# Editing a nanobody against a DUF1934 protein

The surface this nanobody covered was mostly beta strand, bordered by loops and a short helical stretch. It belongs to a DUF1934 domain-containing protein from Oscillospiraceae.

Target sequence: MDVMIDMTSVQIVNEDRTVTELVTEGVYRMEGDTVHISYEDSEATGFEGSVTEVEVQGERLASIRRSGTATSNLVIETNKKHYCHYAMPFGEMVIGVYTHAIRNRLTPEGGELFLRYTIDMNGSYLSDNEIRLSVRKA

Starting nanobody: QVQLVESGGGLVRPGGSLRLSCAASGSISRFFSMGWYRQAPGKQRELVARIFPGDIPVYADSVKGRFTISRDNAKNAVYLQMNSLKPEDTAVYYCNAQIHLVLGIQYWGQGTQVTVSS

Modelled complex:
Amino acid sequence: MDVMIDMTSVQIVNEDRTVTELVTEGVYRMEGDTVHISYEDSEATGFEGSVTEVEVQGERLASIRRSGTATSNLVIETNKKHYCHYAMPFGEMVIGVYTHAIRNRLTPEGGELFLRYTIDMNGSYLSDNEIRLSVRKA
Amino acid sequence: QVQLVESGGGLVRPGGSLRLSCAASGSISRFFSMGWYRQAPGKQRELVARIFPGDIPVYADSVKGRFTISRDNAKNAVYLQMNSLKPEDTAVYYCNAQIHLVLGIQYWGQGTQVTVSS
Repeated sequence: MDVMIDMTSVQIVNEDRTVTELVTEGVYRMEGDTVHISYEDSEATGFEGSVTEVEVQGERLASIRRSGTATSNLVIETNKKHYCHYAMPFGEMVIGVYTHAIRNRLTPEGGELFLRYTIDMNGSYLSDNEIRLSVRKA
Repeated sequence: QVQLVESGGGLVRPGGSLRLSCAASGSISRFFSMGWYRQAPGKQRELVARIFPGDIPVYADSVKGRFTISRDNAKNAVYLQMNSLKPEDTAVYYCNAQIHLVLGIQYWGQGTQVTVSS
């Protein structure tokens, strides 16, 4: 299903809040309890030539994967920490992702997803993050 | 819209030093990361160094121990101190800012030429 995706992120770094929004077209499907969302990265994201894929299973597990010119796989699992490789043109960095919450209101027709997580690098705090993703028919 | 302007490039002999500066038109304290890339003639653009929150740096293997990245949030600037320069470091050096890890949203400067030659 062709959709419009509105992603709003709140990033907190040492009390500094940054609100970032991305609106893009994408593809949406639900298979059983798993939601699949994909969009092509553009000049606006800075990762042109890549595809970003979001997968969500209930309120337990999600992933945000990018492939193509940039490669990463963030694993987002409620109340758990994962170590994820974030690829850069030279050497990967390993980031820790601790997920505080997944709120899933996605249906076969679209809806909303909320993610809240904390990122570190080698145990050093980087940021607190909230992502709200809204999906509607194109 | 963020604008990035590099300066500090030039001609230097092998073993010399240069300091590159990248001035941003907005507050850099809100960016996820900033860094330096370089592109030599006939080669792909490559990462040199990036700086993350908490002033945590990452370097390409080819420059570790010789280059130091730093930032000054009050001046909205990022610096690259390049020591022990080699002919292989000859390139156009570009500043990059990335606003968000997941969403991306990147800005590039116009570049500054660094030439290391006898």

All structures here were computed, and every outcome reflects how a structure prediction model judged the interface, with nothing measured. Numbering runs sequentially along each chain, without an antibody scheme. Each round edited the best binder so far, called the reference, and was compared with it.

Round 1. The binder received R30L in CDR1 and L101N and L103M in CDR3. R30's backbone had hydrogen-bonded to target T18, L101 had packed against target Y86 and I95, and L103 against target M7, S9 and T20. The set was predicted to be neutral and was dropped. L30 met target Q11 and V13, N101 traded its packing for a backbone bond to target Y86, and M103 reached target E21 and L22. Gains and losses may have cancelled.

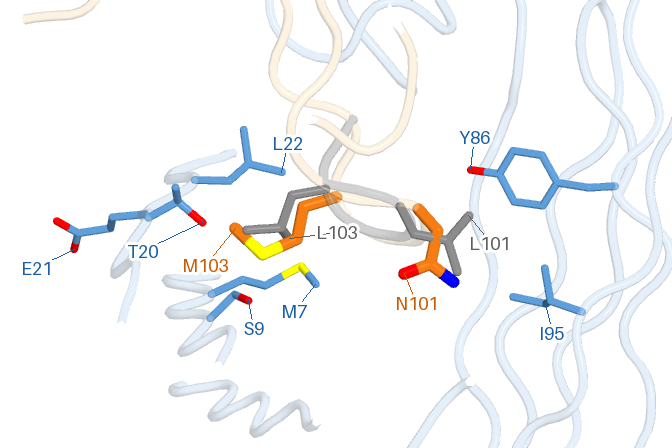
L103M and L101N near target M7, S9, Y86 and I95, with old side chains gray, new ones orange and target residues blue. Dashes in these pictures mark polar contacts in a single prediction; some don't hold up in repeat predictions, and the text doesn't count them.

Round 2. H100G removed a CDR3 side chain that hydrogen-bonded to target S9 and lay against target Q11 and I131. The variant ranked far worse, and the model could not place it reliably. Glycine offers no side-chain contacts and loosens the backbone, either of which could have unsettled the loop.

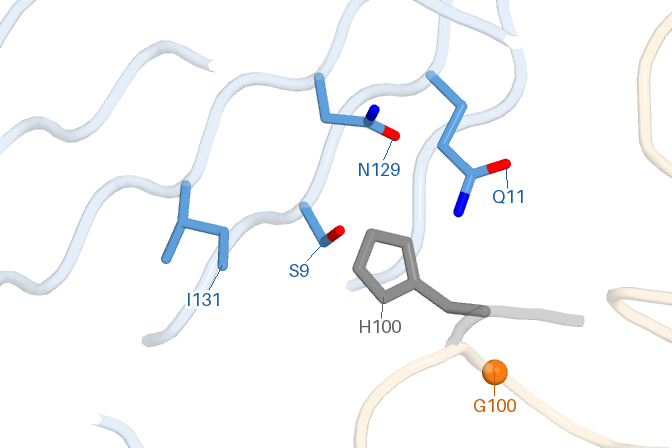
H100G with target S9, Q11, N129 and I131.

Round 3. L103Y put an aromatic ring where the binder's leucine had touched target M7, S9 and T20. Predicted affinity was about unchanged, so leucine stayed. Tyrosine kept target M7 and S9 and reached I131, but binder I105 lost its backbone bond to target T45. The ring seemed to fit at the cost of neighboring contacts.

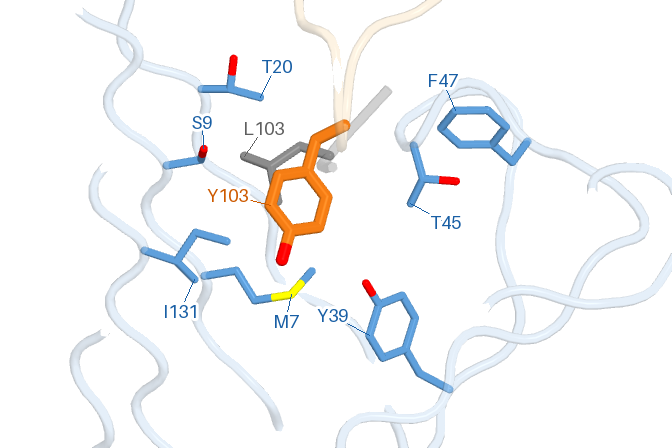
L103Y among target M7, S9, T20 and I131.

Round 4. L101M and Q106F were tried together in CDR3, where L101 had rested on target Y86 and I95, and Q106 on target G46. The pair outperformed the reference in silico and replaced it. M101 added target L74 and I119 and a backbone bond to Y86, while F106 extended to target F47 and P89. A flexible methionine and a flat ring plausibly covered more hydrophobic surface, though their shares could not be separated.

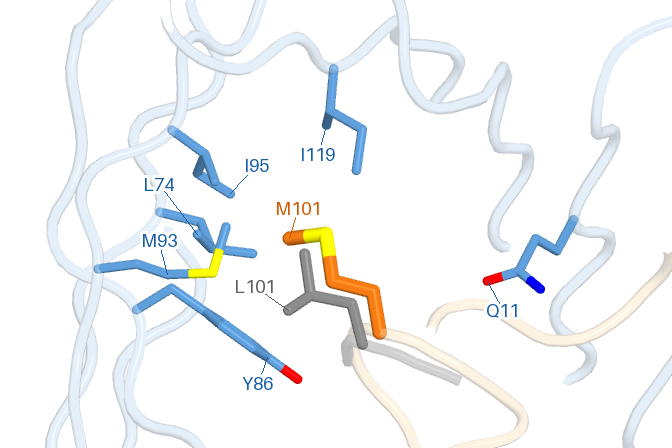
L101M beside target L74, Y86, I95 and I119.

Round 5. F31N changed a CDR1 residue that only grazed target Q11, and H100T shortened the binder's histidine resting on target S9. The predicted effect was negative. N31 hydrogen-bonded to target Q11, D16 and T18, and T100 to target S9. However, binder S29 and R30 lost hydrogen bonds, and binder F32 left target I119. The new polar contacts may simply have displaced useful ones.

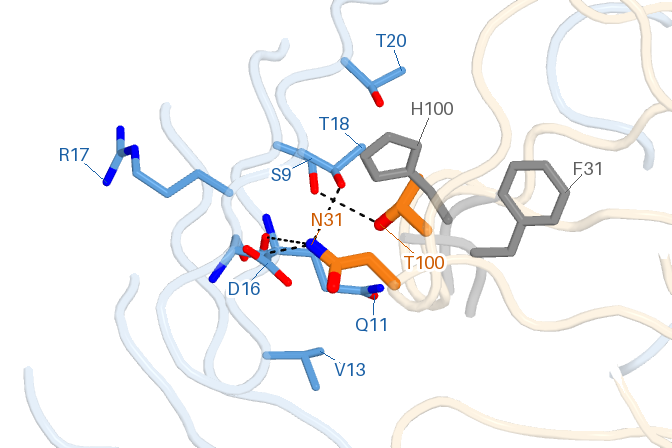
F31N and H100T near target S9, Q11, V13, D16 and T18.

Round 6. R50A and F52V in CDR2 came with I105L in CDR3. R50 had lain against target M88, F52 against target M93 and M121, and I105 against target T20, with a backbone bond to T45. This combination ranked worse. L105 preserved its contacts, but A50 hardly reached target M88, and V52 touched target L126 instead of the methionines. Thinner CDR2 packing was the likely cause.

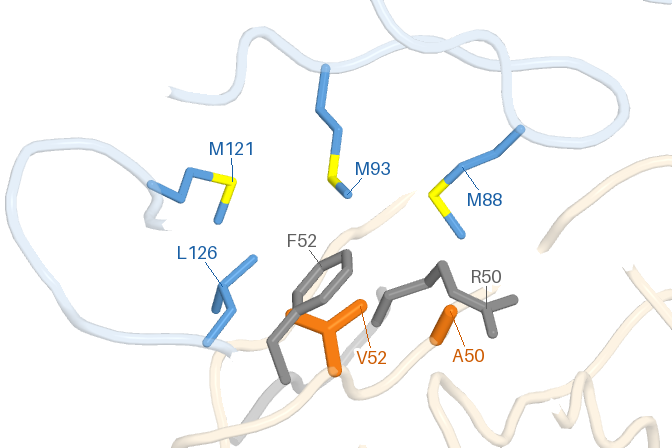
F52V and R50A with target M88, M93, M121 and L126.

Round 7. I105F alone enlarged the binder residue that sat on target T20 and bonded, backbone to backbone, with target T45. Predicted affinity was higher, and this became the reference. Phenylalanine retained both interactions and added packing on target A44 and T45. Its ring probably bridged the strand and the helical stretch more fully than isoleucine had.

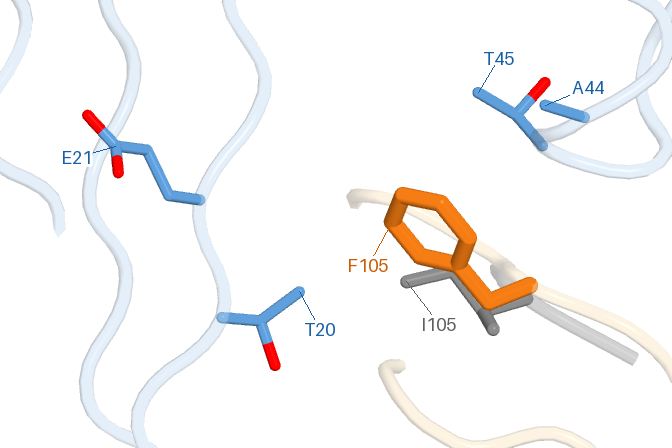
I105F beside target T20, E21, A44 and T45.

Round 8. P53E introduced a charge in CDR2, where proline had contacted target V13 and L126. The edit was predicted to be neutral and was not kept. Glutamate maintained both contacts and hydrogen-bonded to target S127. Such a bond competes with water, which may explain the lack of gain.

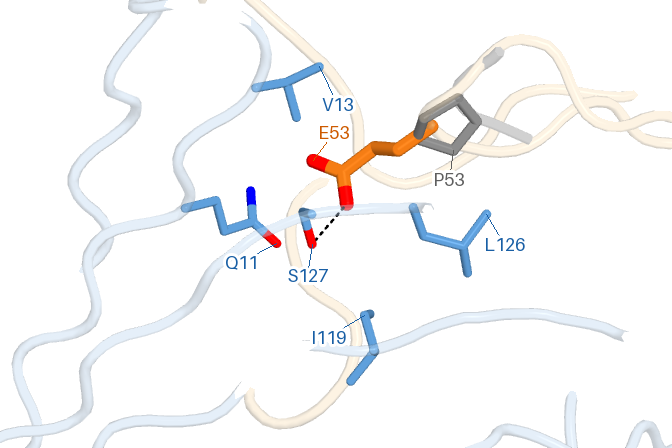
P53E near target V13, L126 and S127.

Round 9. I56T made a CDR2 residue touching target M121 and S124 smaller and more polar. The variant ranked level with the reference, which stood. Threonine still reached target M121, suggesting that the lost contact with S124 mattered little.

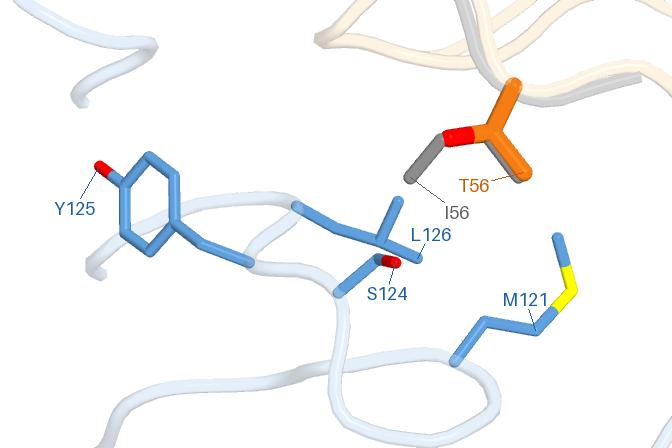
I56T with target M121, S124, Y125 and L126.

Round 10. F52V returned on its own, removing the binder's ring from target M93 and M121. It underperformed in silico. Valine again touched only target L126, and although binder F32 picked up target M93, that evidently did not compensate. This edit could therefore have accounted for the loss in round 6, probably because valine was too short to span the methionines.

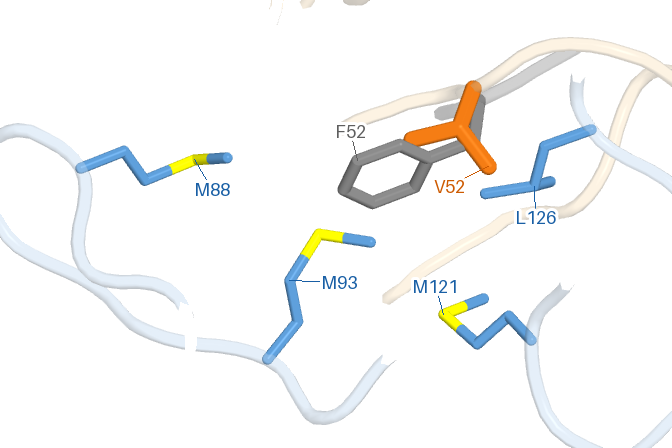
F52V against target M88, M93, M121 and L126.

Round 11. CDR3 received Q98L, I99Q and G104Y. Q98 had hydrogen-bonded to target Y86, I99's backbone to target Q11, and G104 had just brushed target T45 and F47. The net predicted effect was neutral, and none was retained. Y104 packed against target F47, R66, A70 and Y86, and Q99 bonded to target T20. Against that, L98 gave up its hydrogen bond and binder F106 left target G46, perhaps offsetting the gains.

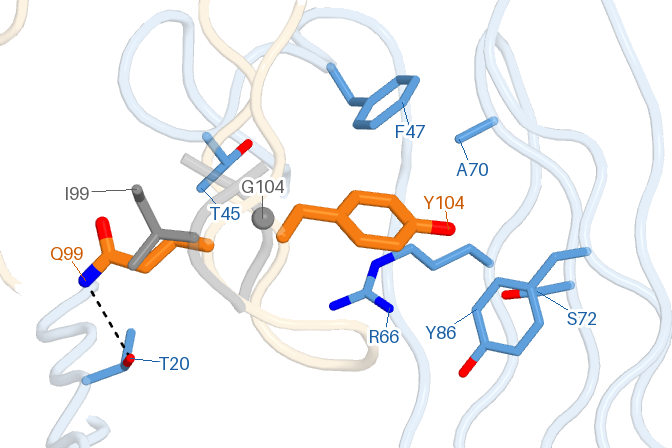
G104Y and I99Q near target T20, F47, R66, A70 and Y86.

Round 12. V58I in CDR2 accompanied I99R and H100D in CDR3. V58 had touched target M121, I99's backbone had bonded to target Q11, and H100 had bonded to target S9 while contacting Q11 and T20. The trio was predicted to be beneficial and became the reference. I58 added target M88, R99 lay on target T20, and D100 preserved the bond to target S9. Binder R30 also formed a salt bridge with target D16. Fuller packing around a preserved polar network may have helped, but no edit could be credited alone.

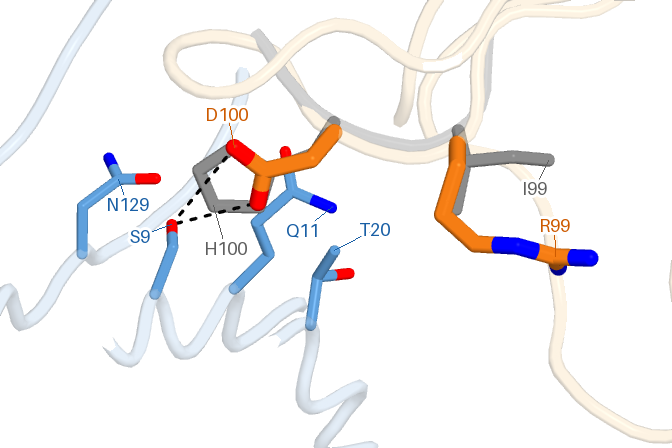
H100D and I99R with target S9, Q11, T20 and N129.

Round 13. F52R swapped the CDR2 ring on target M93 and M121 for a long, charged side chain. Predicted affinity was far lower, and no trustworthy binding arrangement emerged. The contacts were thus unknown, but burying a charge among methionines would be expected to be costly.

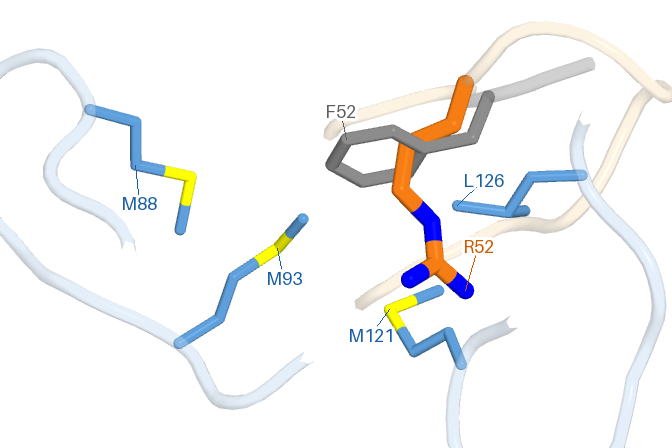
F52R overlaid on the reference pose, with target M88, M93, M121 and L126.

Round 14. M101F, V102I and F105G were combined in CDR3. M101 had packed among target L74, Y86, I95 and I119, V102 against target I64 and I131, and F105 against target T20, A44 and T45. The variant ranked about the same and was set aside. F101 matched methionine's contacts, I102 added target Y117, and G105 kept only the backbone bond to target T45. Given round 7, the larger residues at 101 and 102 may have made up for the missing ring.

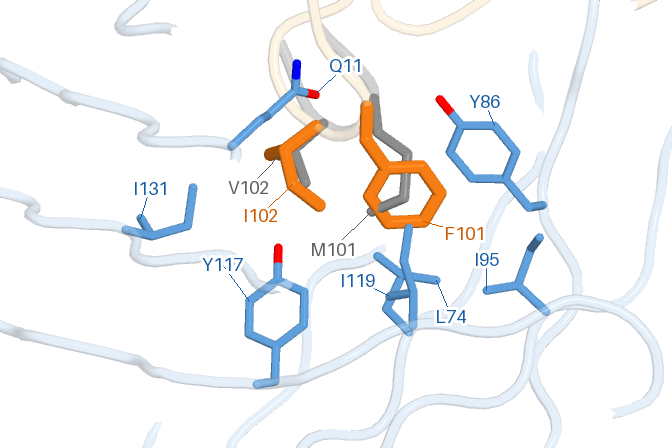
M101F and V102I among target L74, Y86, I95, Y117, I119 and I131.

Round 15. F52M changed the binder's contact with target M93 and M121, while F105Y added a hydroxyl to its ring on target T20, A44 and T45. Predicted affinity held steady, leaving the reference in place. M52 touched target M93 and L126, and Y105 kept its packing and bonded to the backbone of target E21. Unlike valine or arginine, methionine is both long and nonpolar, which may be why it was tolerated in this pairing.

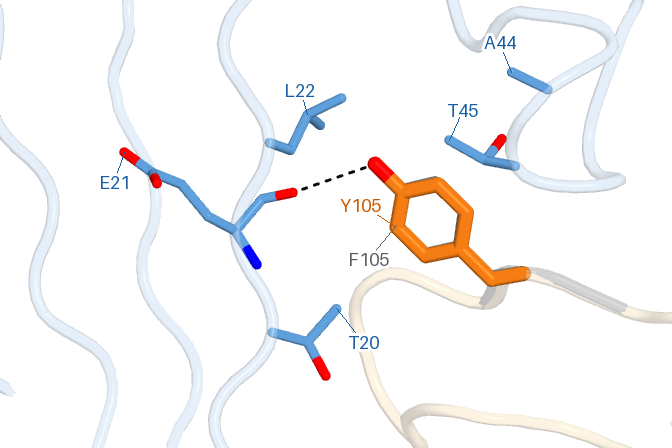
F105Y beside target T20, E21, A44 and T45.

Round 16. N96W and R99W put tryptophans into CDR3. N96 had scarcely contacted target P89, while R99 had lain on target T20 and bonded through its backbone to Q11. The predicted effect was negative. W96 packed on target M88 and P89, and W99 bonded to target T20 but lost Q11. Isoleucine, glutamine and arginine had all kept that backbone bond, so the added bulk may have shifted the loop.

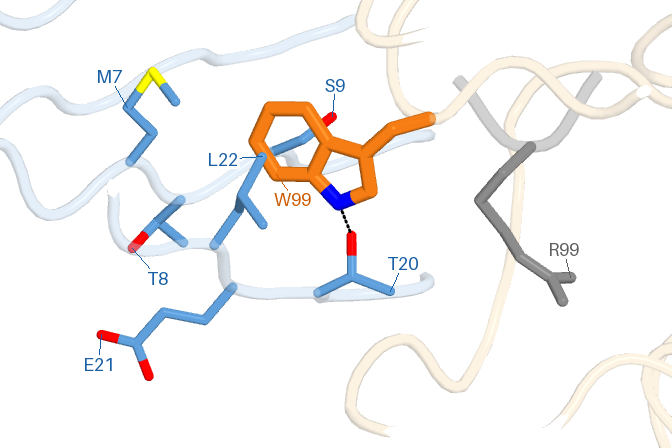
R99W near target M7, S9, T20 and L22.

The best design was the reference from round 12, carrying V58I, I99R, H100D, L101M, I105F and Q106F. It ranked far better than the start, and its interface was predicted with confidence.

Final nanobody: QVQLVESGGGLVRPGGSLRLSCAASGSISRFFSMGWYRQAPGKQRELVARIFPGDIPIYADSVKGRFTISRDNAKNAVYLQMNSLKPEDTAVYYCNAQRDMVLGFFYWGQGTQVTVSS

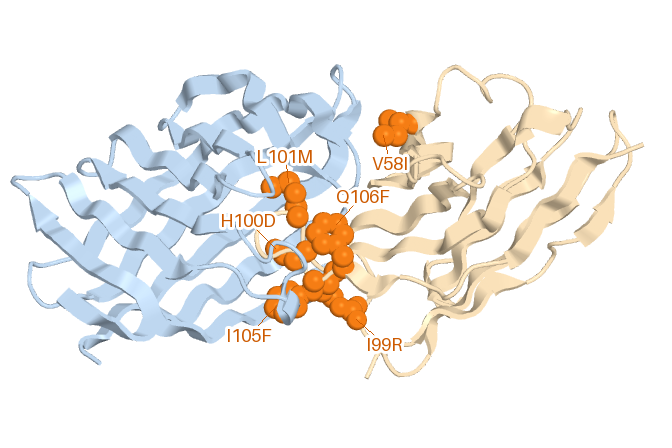
The final complex, with the target pale blue, the binder pale orange and side chains that differ from the start as orange spheres.

For this target, the predictions favor a CDR3 that combines hydrophobic packing with backbone hydrogen bonds to target Q11, T45, R66 and Y86. The best design had methionine at binder 101 among target L74, Y86, I95 and I119, valine at 102 on target I64 and I131, and phenylalanine at 106 on target F47 and P89. An aromatic ring at binder 105, over target T20, A44 and T45, had the clearest individual support, although it was dispensable alongside other edits.

The predictions also favor a large nonpolar residue at binder 52, facing target M93 and M121, and a polar side chain at binder 100 that can bond to target S9, though that bond alone did not guarantee a gain. Binder positions 53, 56 and 103 were more forgiving. The models argue against glycine at 100, valine or arginine at 52 and, less certainly, paired tryptophans at 96 and 99.